Interviewer: What chemical problem does this site pose?

Designer: The target, a DUF3298 domain-containing protein from Xanthomonadaceae, presents a helical surface where small hydrophobic side chains lie among glutamines and charged residues. Our binder, a nanobody, has to cover the nonpolar patches while leaving the polar groups water or a partner. Every structure and outcome here is a computed estimate that only experiments could confirm.

Interviewer: The target sequence is: MWLPGRGEMLTAERLVPSAEGWQVVARQVAEQLAASAQVRAIDGALSPQERKSLLDSALRMIDEGTGPDPANFAQFEPVPAPDGRIAALRFVFPPYQVGPYADGVQYAQVPAATLLPYVAGEYQALFVQ

The starting nanobody, numbered sequentially along its chain, is: QVQLQESGGGLVQAGGSLRLSCAASGNISGIIATGWYRQAPGKEREFVASIYRGGFTDYADSVKGRFTISRDNAKNTVYLQMNSLKPEDTAVYYCAVVQRISERSLSLELYWGQGTQVTVSS

In silico complex, binder last:
């Protein structure tokens, strides 16, 4: 993520420097992606068996693609609040990272309140408190 | 078991507004998403909008800019504000929740409300 006011590229590792932080982020991202997969599975003409099979495959790939390694969360962008501070981070997942039948790029959001306990001190002021 | 009760449907003229409510009760721990779906007579059920734990929202293209999904956590209630209603919005609207049922794995269950009728007259 580019920080124009600081003239720097902010990486996932620098933003969240602890393994504990990545466990929390990874858990919330996996849940959101899994819920999205369930929501998408309802909308269609698939048989119950086909729906279950596709959902099971998506859930397995989500689990594998969202391990608590910052490399899995390298692509992210800010979701701004009205005052211009960061209300959430939106993580971006390329095709096939978190789904066997990717409909393109997939996204998950983690709110500032979840992130802040794990954000490095020098970056905390960027976020909605 | 989680229980879902939709309300707020009714008859409205085109261009009007309605707000639907989906109140959750019973075993509500582990709800990670709530969605709205609709089904017109003779058609398949289709996605309308969803809201996720953490506040992320998603909308069907046909309702973007007209419908807004929101959540009141104190009341365990999700709302669908429907503005600029059109006759093609006429349907039974269902809420559904996605609930995580295991701490050890991504095991999800899906629960449906009974539906509420929305009728938009020209």
């Amino acid at each position: 993520m580019w920080l124009p006011g600081r003239g720097e590229m902010l990486t996932a590792e620098r933003l969240v420097p602890s393994a504990e932080g990545w466990q929390v982020v990874a858990r919330q991202v996996a849940e959101q992606l899994a819920a999205s997969a369930q929501v998408r599975a309802i909308d269609g003409a698939l048989s119950p068996q086909e729906r279950k099979s596709l959902l099971d495959s998506a859930l397995r790939m989500i689990d594998e693609g969202t391990g608590p390694d910052p490399a899995n969360f390298a692509q992210f962008e800010p979701v701004p609040a009205p005052d211009g501070r960061i209300a959430a981070l939106r993580f971006v997942f390329p095709p096939y990272q978190v789904g066997p039948y990717a409909d393109g790029v997939q996204y998950a959001q983690v709110p500032a309140a979840t992130l802040l306990p794990y954000v490095a001190g020098e970056y905390q002021a960027l976020f909605v408190q | 078991q989680v229980q879902l009760q939709e309300s707020g449907g009714g008859l409205v003229q085109a261009g009007g507004s309605l707000r639907l409510s989906c109140a959750a009760s019973g075993n509500i721990s582990g709800i990670i998403a709530t969605g709205w779906y609709r089904q017109a007579p003779g058609k398949e059920r289709e996605f309308v909008a969803s809201i996720y734990r953490g506040g992320f929202t998603d909308y069907a293209d046909s309702v973007k800019g007209r419908f807004t999904i929101s959540r009141d956590n104190a009341k365990n209630t999700v709302y669908l504000q429907m503005n600029s209603l059109k006759p093609e919005d006429t349907a039974v609207y269902y809420c559904a929740v996605v609930q995580r049922i295991s701490e050890r794995s991504l095991s999800l269950e899906l629960y449906w409300g009974q539906g509420t009728q929305v009728t938009v007259s020209s």

How do they meet?

Designer: In the binder, CDR1 Ile32, CDR2 Tyr52 and CDR3 Val98 surround target Ala35, while Arg53 and Arg100 form salt bridges with target Glu31. Framework residues Tyr37, Phe47 and Trp112 cover the region around target Val39 and Ile42.

Interviewer: What happens with Ala33Lys/Arg53Ala/Leu106Asn/Leu110Arg?

Designer: The modelled interface deteriorates sharply. This step removes a salt bridge to target Glu31 and replaces the leucines resting on target Ala30, Ala34 and Ile42 with polar side chains. No reliable binding arrangement emerges, and no single substitution can be blamed.

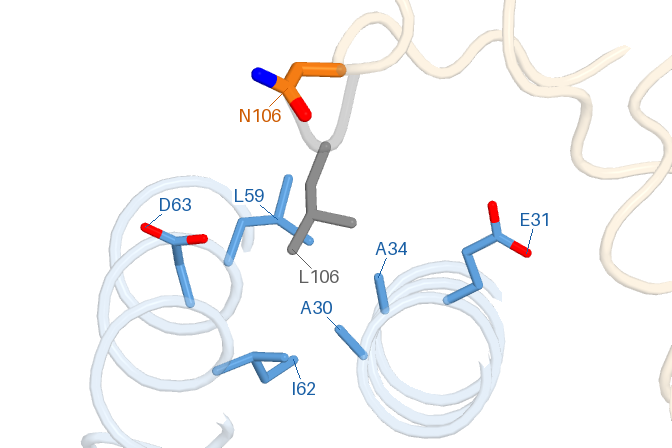
Leu106Asn laid onto the earlier pose near target Ala30 and Ala34, with the old side chain gray, the new one orange and target residues blue. Here and below, any dashes link polar atoms that lie close in one sampled model; the text goes by what most predictions agree on, which may be fewer bonds.

Interviewer: And Tyr52Val in CDR2?

Designer: Predicted binding is essentially unchanged, so the starting design remains the template, the running best on which each step builds. Valine keeps contact with target Gln32 and Ser36 but gives up Ala35. New contacts, including binder Ser50 against target Val39, may compensate.

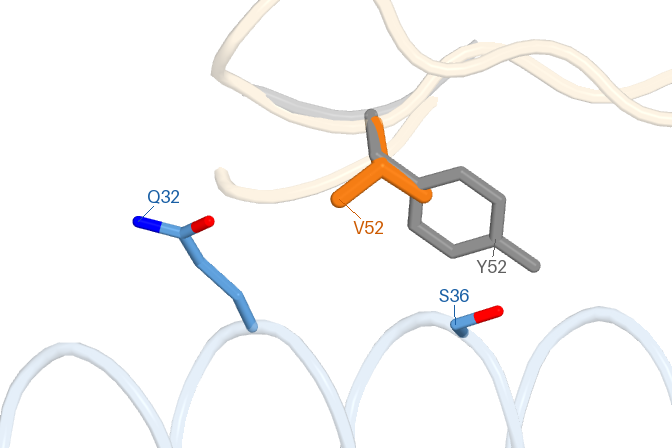
Tyr52Val beside target Gln32 and Ser36, with the old binder laid onto the new pose.

Interviewer: What about Leu106Tyr in CDR3?

Designer: It underperforms badly in silico and is dropped. Leucine lies against target Ala30 and Ala34, whereas the tyrosine variant cannot be placed with confidence. Its hydroxyl may be hard to accommodate on this nonpolar patch.

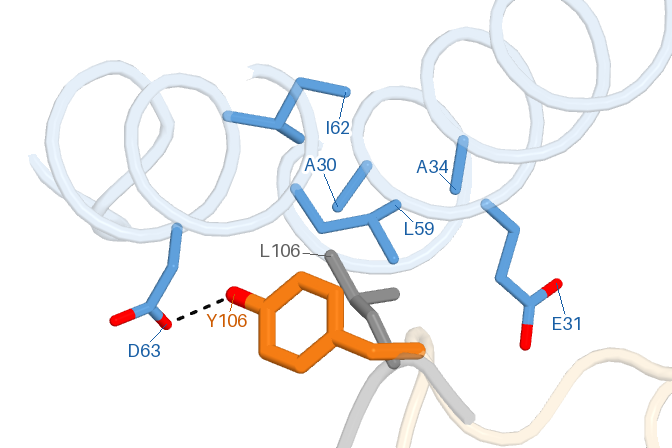
Leu106Tyr with target Ala30, Ala34, Leu59 and Ile62.

Interviewer: How does Gly54Thr fare in CDR2?

Designer: The modelled interface improves, and this becomes the template. Glycine only grazes target Pro111. Threonine fits against target Gln28, Gln109 and Pro111, hydrogen-bonds to Gln32, and bonds through its backbone to Gln109. Its methyl and hydroxyl groups plausibly suit this mixed surface. Nearby, binder Phe56 gains contact with target Tyr107.

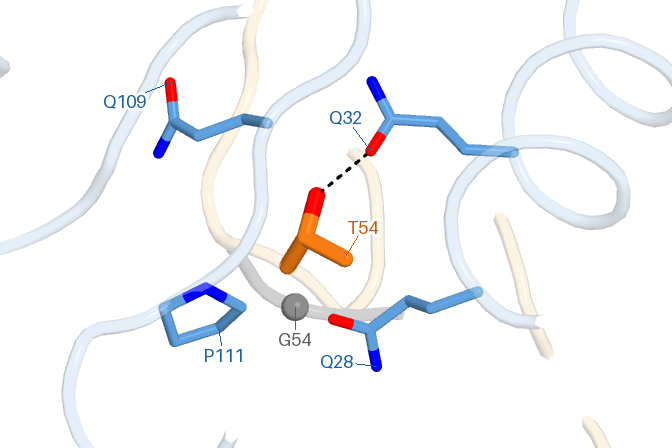
Gly54Thr among target Gln28, Gln32, Gln109 and Pro111.

Interviewer: What comes of Ile32Val/Glu103Ser/Leu106Phe?

Designer: It performs about the same in silico, so the template stays. Binder Val32 keeps target Glu31 but loses Ala35, and position 103 has no lasting contact either way. Phenylalanine covers target Ala30 and Ala34 much as leucine does, so an aromatic ring can be tolerated there.

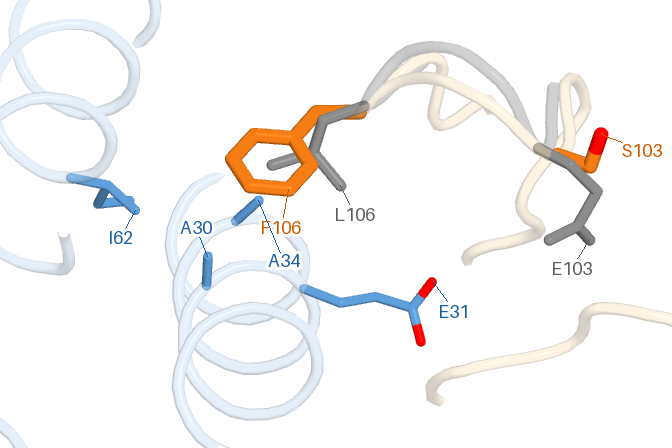
Leu106Phe and Glu103Ser with target Ala30, Glu31, Ala34 and Ile62.

Interviewer: And Tyr52Leu?

Designer: It is predicted to bind far more weakly and is discarded. In this template, tyrosine touches target Gln32, Ala35 and Ser36 and hydrogen-bonds to Ser36; leucine retains only Gln32. Binder Thr54 also loses its bond to target Gln32 and its packing against Gln28 and Pro111, although binder Asp58 gains a salt bridge to target Arg40. Since valine is tolerated alongside Gly54, tyrosine may matter more once Thr54 is present.

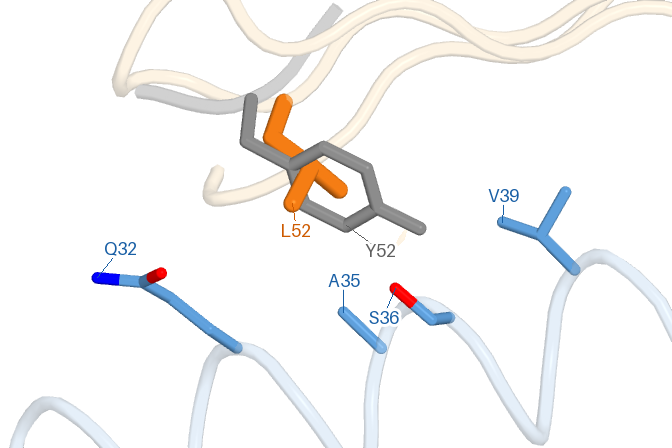
Tyr52Leu facing target Gln32, Ala35 and Ser36.

Interviewer: What does Tyr52Trp do?

Designer: It is expected to hurt greatly, and tyrosine stays. No dependable complex is predicted. The larger ring may fit poorly against the helix, and it lacks the hydroxyl that tyrosine can offer target Ser36.

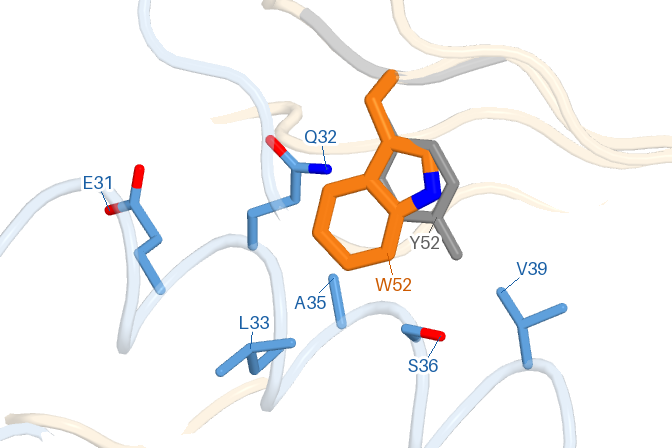
Tyr52Trp laid onto the earlier pose near target Gln32, Ala35 and Ser36.

Interviewer: How about Tyr52Phe/Phe56Trp/Arg100Met/Leu106Tyr?

Designer: This step underperforms severely in silico and is set aside, its placement uncertain. It removes the binder's Tyr52 hydroxyl and a salt bridge to target Glu31, and enlarges the ring facing target Tyr107 and Gln109. It also includes Leu106Tyr, already unfavorable alone, so several causes are possible.

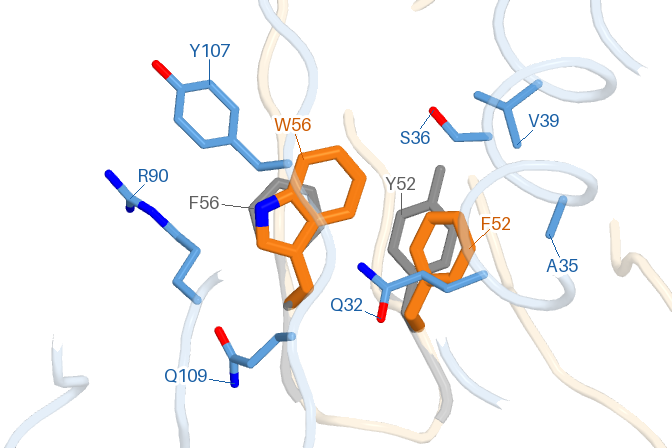
Phe56Trp and Tyr52Phe laid onto the earlier pose near target Ser36, Tyr107 and Gln109.

Interviewer: And Ser50Thr/Tyr52Leu/Thr54Ile/Leu106Arg?

Designer: Much weaker binding is predicted, so the template holds. With no credible arrangement to inspect, I can only infer why. Besides repeating Tyr52Leu, this step removes the binder's Thr54 hydroxyl from among the target's glutamines and puts a charge where leucine covers target Ala30 and Ala34.

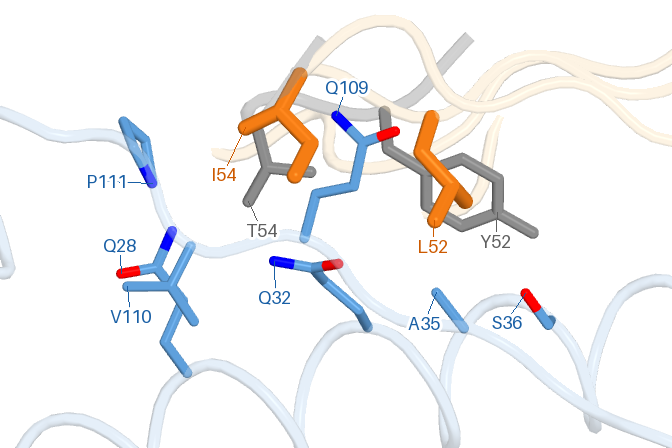
Thr54Ile and Tyr52Leu with target Gln28, Gln32, Ser36 and Gln109.

Interviewer: What follows from Glu103Ser/Ser105Val/Leu106Phe/Leu110Gln, all in CDR3?

Designer: The combination outperforms the template in silico and replaces it. Where serine has no steady contact, binder Val105 lies against target Arg27, Ala30 and Glu31. Phe106 extends from target Ala30 and Ala34 to Leu59, Ile62 and Asp63, while position 110 trades target Ile42 for Gln38. Broader nonpolar coverage probably outweighs binder Leu108 losing target Ala35 and Gln38. Glu103Ser/Leu106Phe also appears in an earlier neutral step, so the ring's reach may depend on its neighbors.

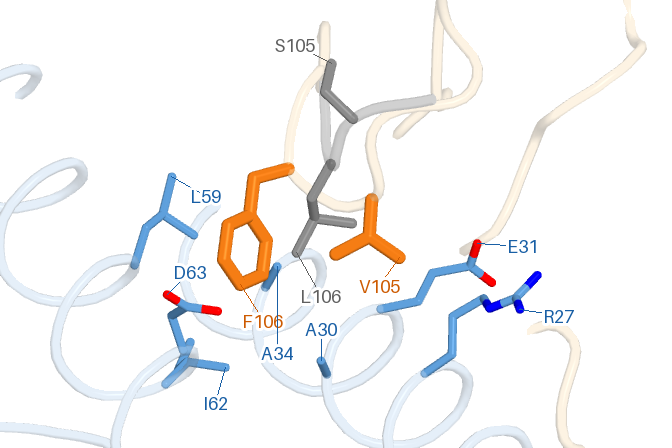
Leu106Phe and Ser105Val with target Arg27, Ala30, Leu59 and Ile62.

Interviewer: What about Gly55Ser/Phe56Pro/Phe106Gly?

Designer: The modelled interface deteriorates, and none is kept. In CDR2, Ser55 finds no stable partner, and Pro56 retains target Gln109 but loses Gln32 and Tyr107. In CDR3, Gly106 gives up the whole patch around target Leu59 and Ile62. Losing the rings probably explains this, though their shares cannot be separated.

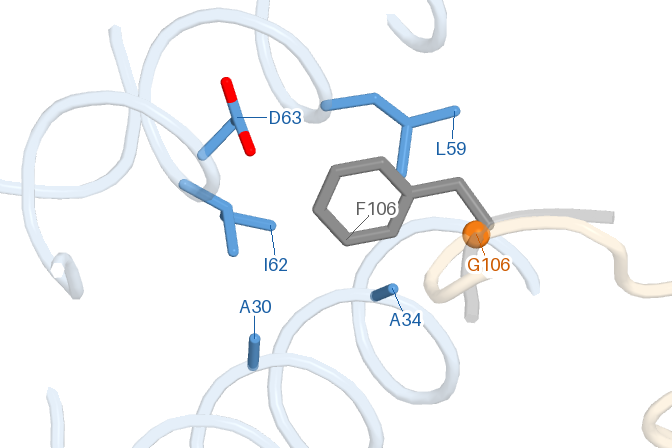
Phe106Gly with target Ala34, Leu59 and Ile62.

Interviewer: How does Ile32Val/Ala33Leu/Arg100Leu fare?

Designer: It is expected to hurt substantially, leaving the template as it is. The variant has no trustworthy placement. Binder Leu100 cannot replace arginine's salt bridge to target Glu31, and Leu33 may crowd a spot where alanine just brushes target Ala35 and Val39.

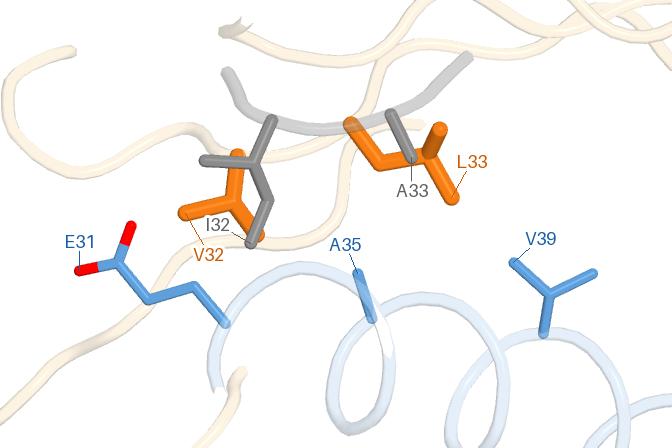
Ile32Val and Ala33Leu near target Glu31, Ala35 and Val39.

Interviewer: And Ile32Val/Thr57Ile/Arg104Ser?

Designer: This variant is predicted to bind more tightly and becomes the template. Valine touches target Glu31 and Ala35 as isoleucine does, and binder positions 57 and 104 make no persistent contact before or after. Elsewhere, binder Gln110 gains a hydrogen bond to target Gln38, while Phe106 loses target Ala30. These contacts do not clearly explain the gain.

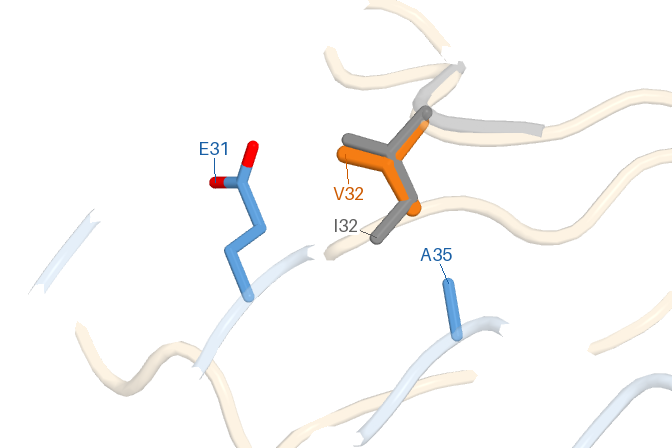
Ile32Val beside target Glu31 and Ala35.

Interviewer: What does Arg53His do in CDR2?

Designer: The modelled interface holds level, and the template keeps arginine. Histidine replaces the salt bridge to target Glu31 with a hydrogen bond and packing against the same residue, suggesting that a polar partner can suffice here.

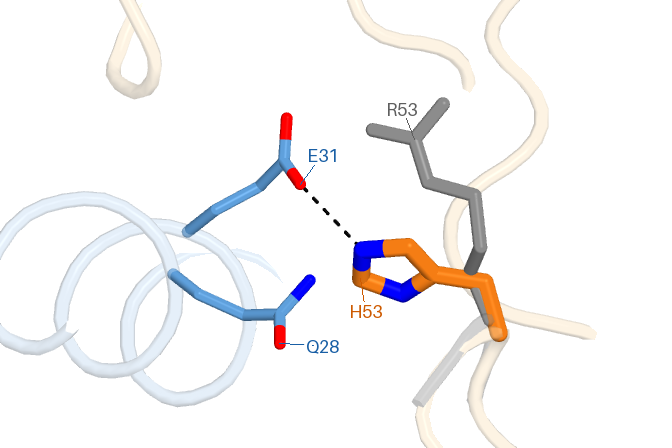
Arg53His near target Gln28 and Glu31.

Interviewer: What about Ser50Thr/Tyr52Arg/Gly55Thr/Arg100Asn?

Designer: It underperforms by a wide margin in silico and is not carried forward. No convincing complex emerges. Plausible costs include exchanging the ring over target Ala35 and Ser36 for a flexible, charged side chain, and losing the salt bridge from binder Arg100 to target Glu31.

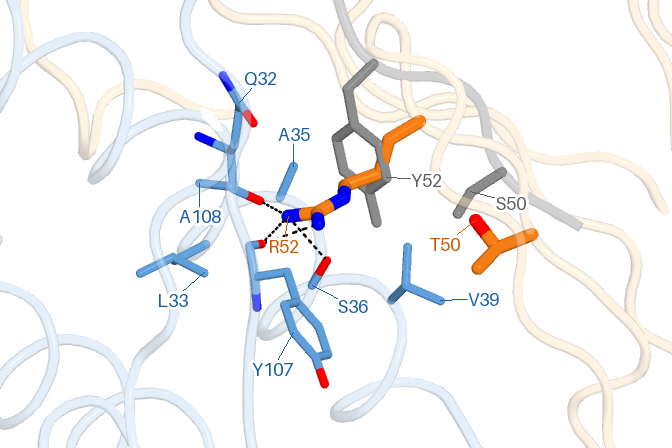
Tyr52Arg and Ser50Thr with target Gln32, Ala35, Ser36 and Val39.

Interviewer: And Phe56Glu?

Designer: Weaker binding is predicted, so phenylalanine stays. Glutamate hydrogen-bonds to target Gln32 and the backbone of Gln109, but contact with target Tyr107 disappears, and binder Thr54 loses its packing against target Gln109. The new bonds apparently do not repay the lost aromatic contact and the cost of taking water from a carboxylate.

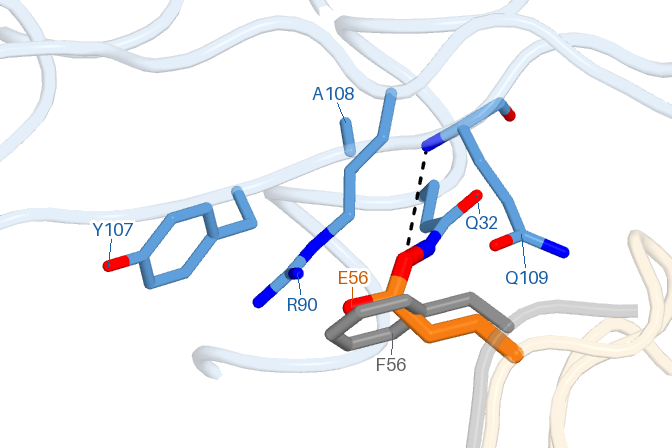
Phe56Glu with target Gln32, Tyr107 and Gln109.

Interviewer: Which design is best overall?

Designer: The one carrying Ile32Val/Gly54Thr/Thr57Ile/Glu103Ser/Arg104Ser/Ser105Val/Leu106Phe/Leu110Gln, which far outperforms the start in silico and has a confidently predicted interface.

Its sequence is: QVQLQESGGGLVQAGGSLRLSCAASGNISGIVATGWYRQAPGKEREFVASIYRTGFIDYADSVKGRFTISRDNAKNTVYLQMNSLKPEDTAVYYCAVVQRISSSVFSLEQYWGQGTQVTVSS

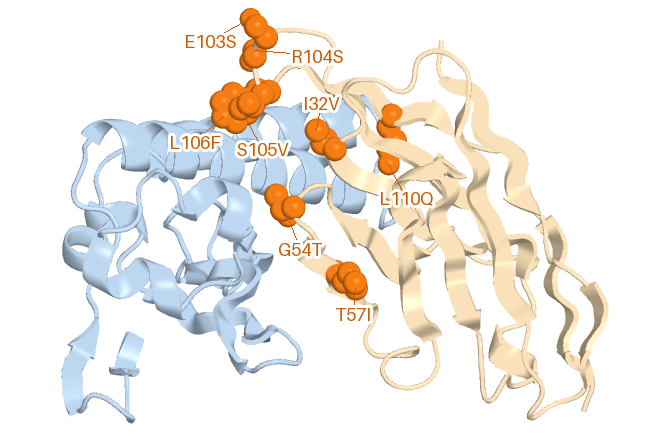
The whole final complex, with the target pale blue, the binder pale orange and side chains that differ from the start as orange spheres.

Interviewer: So what does this target want from a binder?

Designer: In CDR2, the predictions favor a small side chain that both packs and hydrogen-bonds at position 54, where threonine gives the only gain isolated to one substitution. Beside it, they favor Tyr52 against target Ser36 and Phe56 against target Tyr107. Target Glu31 is well served by arginine or histidine at binder position 53, together with Arg100, although that residue is never changed alone.

In CDR3, they favor a combination of hydrophobic Val105 and Phe106, spanning target Ala30, Ala34, Leu59 and Ile62, with Gln110 bonding to target Gln38. The framework contacts around target Val39 and Ile42 persist, but their importance is untested.

The predictions argue against leucine or tryptophan at binder position 52 alongside Thr54, tyrosine at 106 and glutamate at 56. Overall, they favor adding hydrogen bonds where the surrounding packing can be kept.